# Designing a minibinder against a META domain-containing protein

The target is a META domain-containing protein from Chitinophagaceae, possibly a single domain of it. Its site is a patch of β-strands and an adjoining loop, and the binder is a helical protein of 73 residues. All structures and changes in binding here come from computation, not experiment.

Target sequence: MRLLRTMLLATLACGVLCTYSVDAFAQKKKKKKERTHAELENTHWSLFEMNGEPVVTPADSKEVYIKLVDKKSKLEGYTGCNLITGNYDLGKETIEFSAATTERFCTDMSTEKYVMTALNDANRYVLNGFHLMLYKDTYLLAVFEAKYYEE

Starting binder: NREKEREIERYYERLARFIRRNVENEEDREYLLSILEELAEAYAEAGDPEAFRFEGMRVIADLLREFQRRRRQ

The predicted pose of the binder on its target:
């Protein structure tokens, strides 16, 4: 069907690898162990969408994220300016955060305000593949995307 | 179906506006807009506006980060 957009990424890899066909085979072998979905807990959740627009982290900046650590239900993260700490409480499809930040001042505090408001207001969540949506009732507050890092 | 196409159109317009507002280099802007249009067409054919929403944002964000890296002057 639409292979998606893999057309852009696959075209780059294919353009190089079609010139050197053996390497195309090697590239495909390295994809074999991909996840198909993310777990809510113990996942690095990078802020993906803010106010309906993509979040683009500058190369010299740390990305905005949250992580729900199942040991003692700890919340960790980074607002773009300050570290997030706190706890979360899970029900079946409900979630509530108790979150605080360190007290650095940054020139642009808008992302921190957005993220902390979303954490403060959230009462429900939805997981869809690699995306976490936080809601207040039916109102979407924030979208995060799972990121996985090799050690 | 028509409703899914309208939903894709709404996401397309939102992301196109973001690109126009935030990408100063004309060549980069036009390239990103052309990529977004191709994605919107593919996902309209597939009938999957939610996938377009997430994939469109991810692809554009990744390309913007790449362009910023190349143009760090």
């Amino acid at each position: 069907m639409r292979l998606l957009r893999t057309m852009l990424l696959a075209t780059l890899a294919c353009g190089v690898l079609c010139t050197y066909s053996v390497d195309a085979f090697a590239q495909k072998k390295k994809k074999k162990k991909e996840r198909t979905h993310a777990e809510l807990e113990n996942t690095h959740w990078s802020l993906f969408e803010m106010n309906g627009e993509p979040v683009v982290t500058p190369a010299d900046s740390k990305e905005v994220y949250i992580k729900l650590v199942d040991k003692k239900s700890k919340l960790e993260g980074y607002t773009g300016c300050n570290l997030i700490t706190g706890n979360y409480d899970l029900g079946k499809e409900t979630i509530e955060f108790s979150a605080a930040t360190t007290e650095r001042f940054c020139t642009d505090m808008s992302t921190e305000k957005y993220v902390m408001t979303a954490l403060n207001d959230a009462n429900r969540y939805v997981l869809n593949g690699f995306h976490l949506m936080l809601y207040k009732d039916t109102y979407l507050l924030a979208v995060f995307e799972a990121k996985y890092y090799e050690e | 179906n028509r409703e899914k196409e309208r939903e894709i159109e709404r996401y397309y317009e939102r992301l196109a506006r973001f690109i126009r507002r935030n990408v100063e280099n004309e060549e980069d802007r036009e390239y990103l807009l052309s990529i977004l249009e191709e994605l919107a067409e593919a996902y309209a054919e597939a009938g999957d506006p939610e996938a377009f929403r997430f994939e469109g944002m991810r692809v554009i964000a990744d390309l913007l980060r790449e362009f910023q890296r190349r143009r760090r002057q």

Initially, the binder's helix 1 lies along target loop residues G52, E53 and P54. Its helix 3 reaches the same loop and target strand residues F48, E49, N128 and H131. Each design modifies the running best, at first the starting binder, and is compared with it.

## Helix 3 and its surroundings

Is the A42->K/V59->P variant predicted to be the better binder?

Prediction: No, worse. Neither binder position has a steady target contact beforehand, and the variant has no reliable pose. Proline lacks the backbone NH that a helix needs, so it may distort helix 3, though the lysine in helix 2 could also contribute.

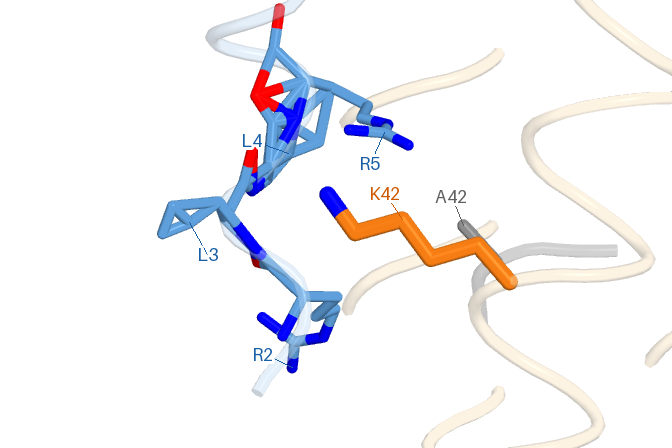
A42->K overlaid on the earlier pose near target R2, L3, L4 and R5, with the old side chain gray, the new one orange and target residues blue. Throughout, dashed lines are the polar contacts of just the one model drawn; a bond that most other predictions lack is treated as absent in the text.

Does A46->W/F54->N make this a weaker binder in the model?

Prediction: Yes, far weaker, with no dependable placement. Binder F54 in helix 3 rests against target F48 and H131, and small, polar asparagine is probably a poor substitute among these rings. Binder A46 in helix 2 only grazes target R2, but bulky tryptophan there may share the blame.

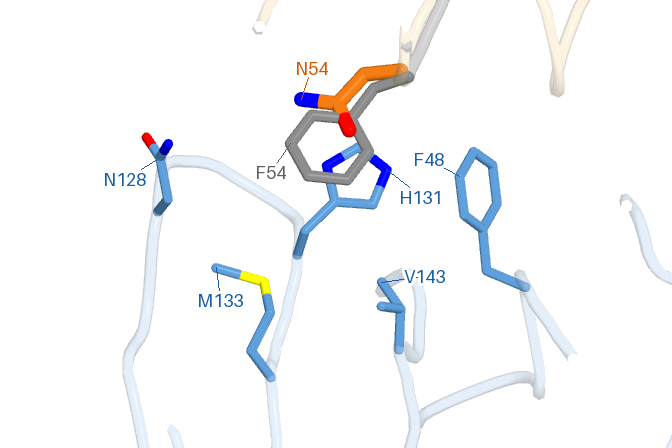
F54->N overlaid on the earlier pose beside target F48, H131 and M133.

Is A46->L/M57->H expected to weaken binding?

Prediction: Yes, it weakens it, and the pose becomes uncertain. Binder M57 lies across target F48, E49, G52, E53 and P54, joining strand to loop. Histidine is more polar and less flexible, and may fit poorly there. The effect of leucine at the marginal position 46 cannot be separated out.

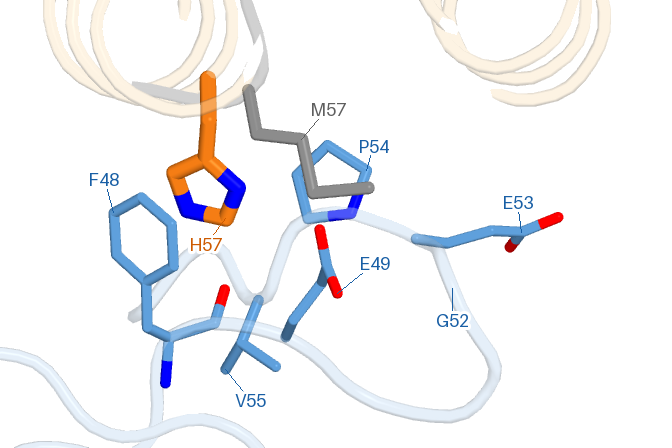
M57->H among target F48, E49, G52, E53 and P54.

Is it correct to say that R21->W/F54->I outperforms the running best in predicted binding?

Prediction: No, it underperforms badly and finds no convincing pose. Tryptophan cannot keep the salt bridge from binder R21, in helix 1, to target E53. Isoleucine keeps position 54 hydrophobic but loses the flat ring that meets target F48 and H131. Either loss could matter.

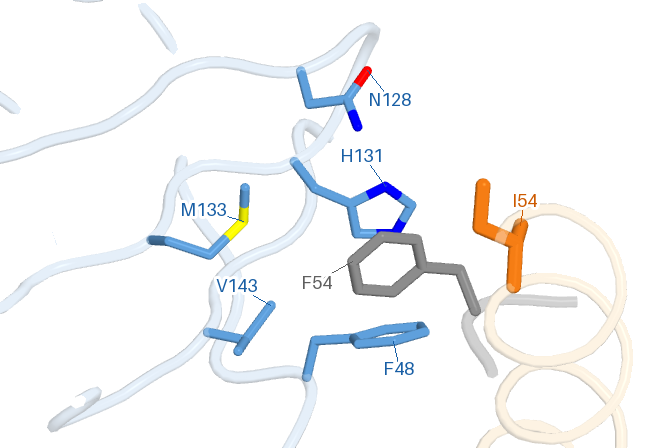
F54->I overlaid on the earlier pose beside target F48, H131 and M133.

## Helix 1 and the target loop

What does R14->E/E38->H do to computed affinity?

Prediction: It lowers it sharply, leaving the pose unresolved. Binder R14 lies against target G52, near the acidic E49 and E53, so a negative charge may be repelled. Binder E38 in helix 2 has no steady contact, though its replacement is not tested alone.

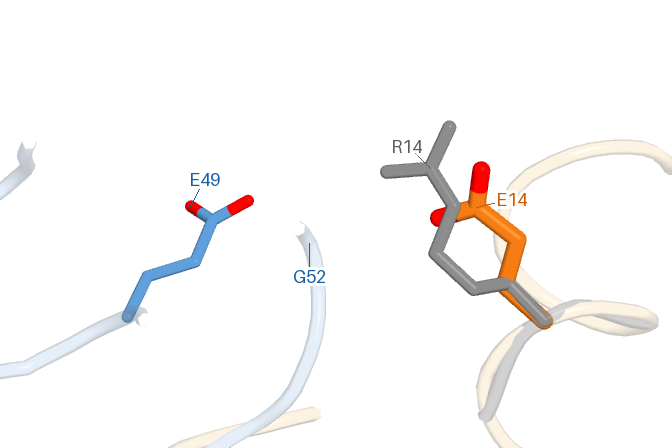
R14->E overlaid on the earlier pose near target E49 and G52.

Is R14->F/L64->F predicted to give the better binder?

Prediction: No, a far worse one, without a trustworthy pose. Binder R14 on target G52 and binder L64, in helix 3, on target V56 both become rigid rings. These may crowd the loop, and position 14 again loses its positive charge.

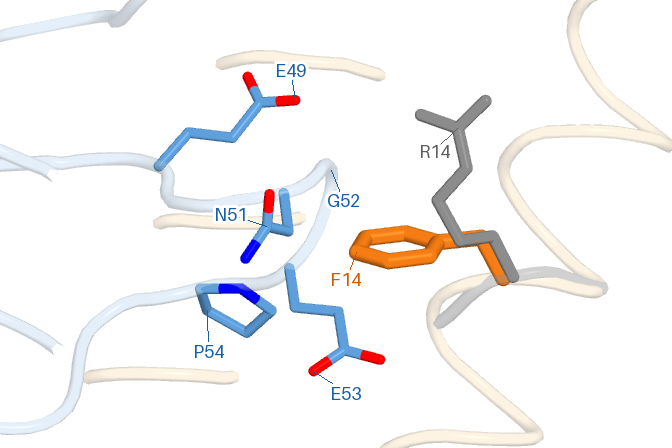
R14->F overlaid on the earlier pose near target N51, G52, E53 and P54.

Does R21->N/A61->L make for a weaker binder in the model?

Prediction: Yes, much weaker, and it cannot be placed with confidence. Short, neutral asparagine gives up the salt bridge to target E53. Binder A61 in helix 3 just brushes target P54, V55 and V56, where leucine may lack room. The starting binder remains the running best.

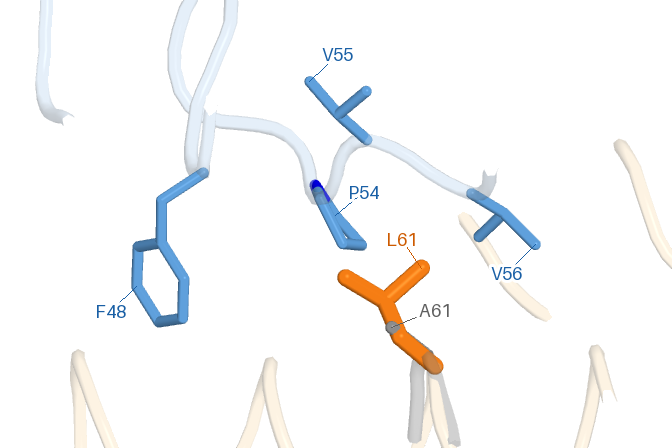
A61->L overlaid on the earlier pose beside target F48, P54, V55 and V56.

## Along the target's strands

Is R53->K expected to weaken binding?

Prediction: No, binding looks about the same. Lysine in helix 3 keeps arginine's salt bridge to target E49, suggesting that either positive group serves. The pose shifts and binder I60 meets target P54, but the design is not carried forward.

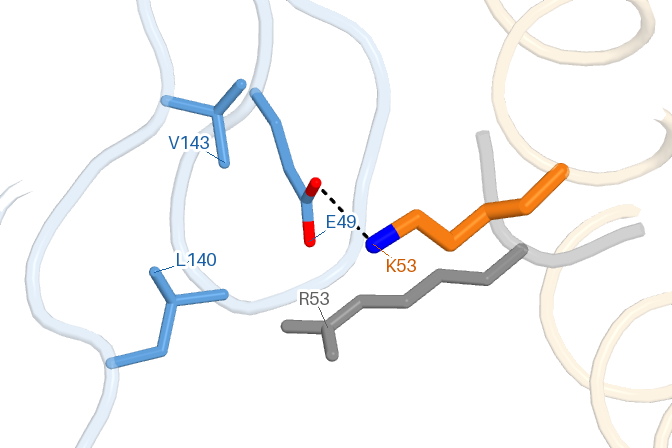
R53->K near target E49, L140 and V143.

Does D28->E/R53->K outperform the running best in predicted binding?

Prediction: Yes, it does, and it becomes the running best. Binder K53 still pairs with target E49. In the shifted pose, binder R58 gains a salt bridge to target E145 and binder I60 meets target P54, while binder E50 loses its hydrogen bond to target N128. Since R53->K alone changes little, D28->E seems to matter, perhaps together with it. Position 28 in helix 2 has no steady contact before or after, so any effect is probably indirect; glutamate generally suits helices better than aspartate.

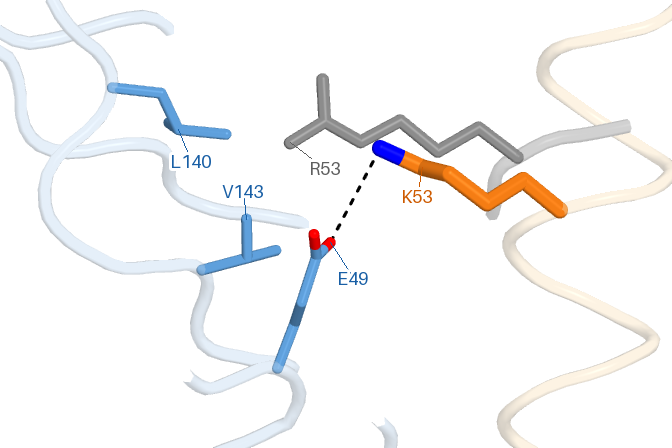
R53->K, here accompanied by D28->E, near target E49, L140 and V143.

What does E50->L do to computed affinity?

Prediction: It raises it greatly, and the replacement is kept. Binder E50 in helix 3 by now only skims target N128, while leucine lightly touches both N128 and M133. The pose moves, bringing binder F54 onto target V143 and taking binder L15 and I60 off target P54. Removing a poorly paired charge beside a hydrophobic patch plausibly lets the helix settle against the strands.

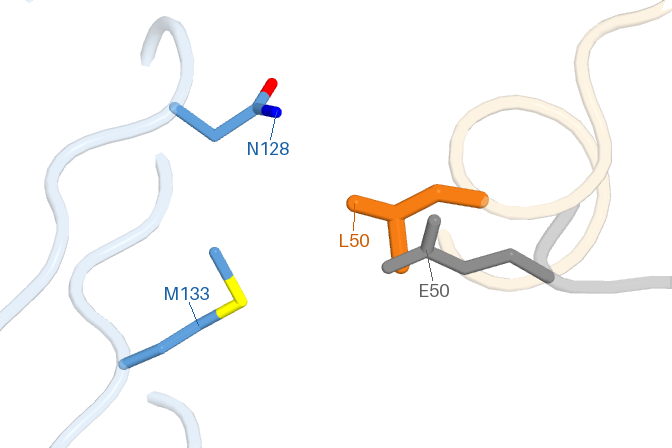
E50->L beside target N128 and M133.

Is K53->Q/Q68->V predicted to be the better binder?

Prediction: No, it is far worse, with no reliable pose. Neutral glutamine cannot form the salt bridge to target E49 that both arginine and lysine make. Binder Q68, further along helix 3, rests on target P58, and valine is shorter and less suited to a helix. Both replacements may contribute.

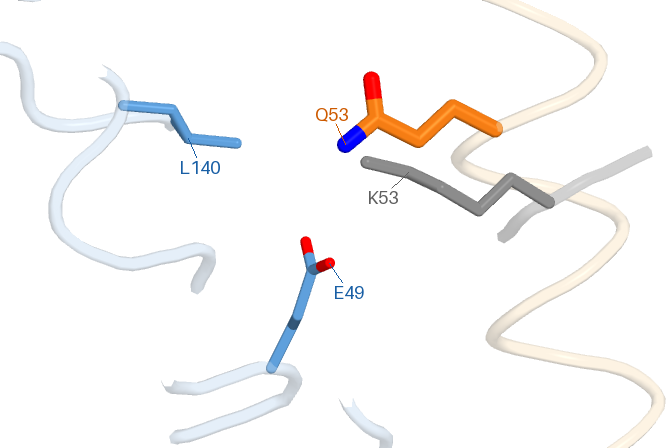
K53->Q near target E49 and L140.

## The rim and center of the interface

Does I35->F/R72->H make this a weaker binder in the model?

Prediction: No, binding is essentially unchanged, and the pair is set aside. Position 35 in helix 2 has no steady contact with either side chain. Histidine loses the salt bridge from binder R72, at the end of helix 3, to target D60, while binder L15 returns to target P54 as the pose shifts. That bridge may be dispensable, or its loss offset.

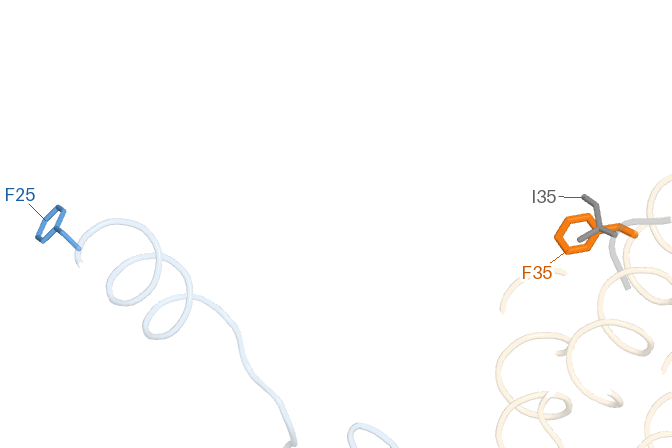
I35->F near target F25.

Is R14->K/L39->A expected to weaken binding?

Prediction: No, it looks unaffected, so the running best stands. Binder K14 still lies on target G52, and binder A39 in helix 2 touches target F25 as leucine does. A shifted pose lets binder R65 hydrogen-bond to the backbone of target T57. Unlike glutamate and phenylalanine, lysine keeps position 14 long and positive, which may explain the tolerance.

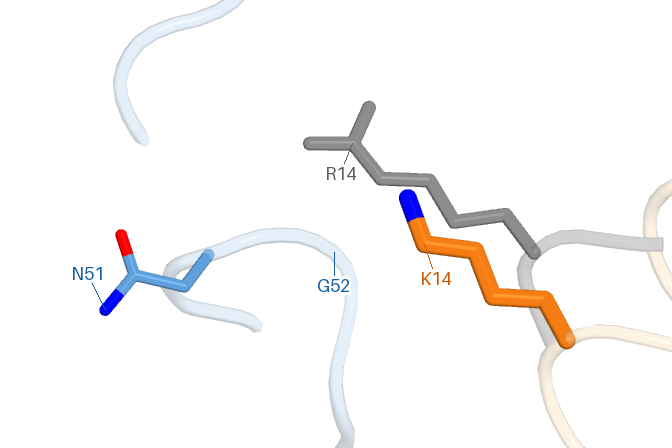
R14->K beside target N51 and G52.

Is it correct to say that R70->K outperforms the running best in the model?

Prediction: No, the two are on par, and it is not kept. Neither side chain at this helix 3 position steadily contacts the target. With a shift in pose, binder E38 touches and hydrogen-bonds to target T6, and binder I60 meets target P54. Added contacts need not improve predicted binding.

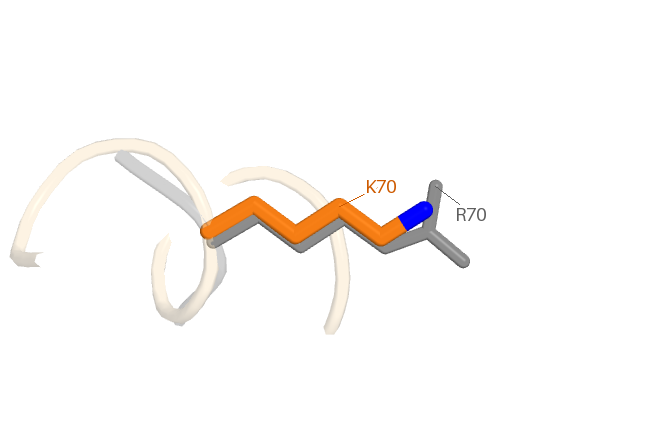
R70->K, with the old binder overlaid on the new pose and no target residue close enough to draw.

What does V23->A/G56->A do to computed affinity?

Prediction: It raises it, giving a new running best. Neither binder position, 23 in a loop or 56 in helix 3, steadily contacts the target before or after. The pose shifts and binder L15 regains target P54, but that also happens with I35->F/R72->H, so contacts do not explain the gain. Alanine may stabilize helix 3 better than glycine, although neither replacement is isolated.

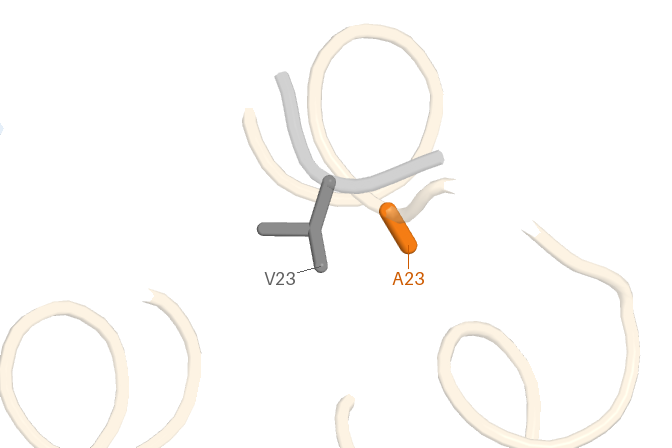
V23->A, with no target residue close enough to draw.

Is E27->L/M57->Y predicted to be the better binder?

Prediction: No, it is comparable and is not carried forward. Position 27 in helix 2 makes no steady contact either way. Binder Y57 keeps methionine's contacts with target F48, E49, E53 and P54, and adds packing on G52 and a hydrogen bond to its backbone. A ring can apparently fit here, so histidine's trouble, if it is responsible, may lie in its polarity or smaller size.

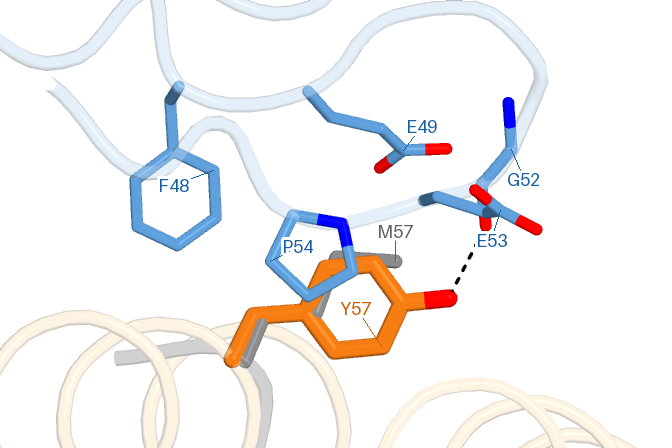
M57->Y among target F48, E49, G52, E53 and P54.

## The interface as a whole

The best design carries V23->A/D28->E/E50->L/R53->K/G56->A. It is predicted to bind far better than the start, with a confidently modelled interface.

Final binder: NREKEREIERYYERLARFIRRNAENEEEREYLLSILEELAEAYAEAGDPLAFKFEAMRVIADLLREFQRRRRQ

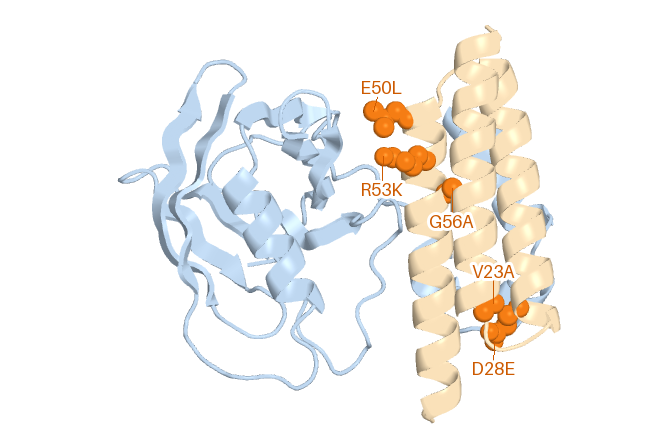
The final complex, with the target pale blue, the binder pale orange and side chains that differ from the start as orange spheres.

The predictions favor a hydrophobic face on helix 3. Binder L50 rests on target M133, and binder F54 on target F48, H131, M133 and V143. Leucine in place of glutamate at 50 is the clearest single gain. Position 54 appears to want its aromatic ring, and 57 a large, mostly nonpolar side chain such as methionine or tyrosine. Binder L15, F18 and L64 cover the target loop around P54 and V56, while binder Y31 and I35 reach target A13.

Around this face, the predictions favor positive side chains toward the target's acidic residues: lysine or arginine at binder 53 for E49, arginine at 21 for E53, and arginine at 58 for E145. Either arginine or lysine serves at binder 14, beside target G52. Away from the target, helix-friendly choices such as binder E28 and A56 accompany predicted gains.

The modelled losses argue against removing the charge at binder 14, 21 or 53, giving up F54, adding bulk at 46, 61 or 64, or putting proline in helix 3. Each of those losses comes from paired replacements, so the individual warnings remain inferences.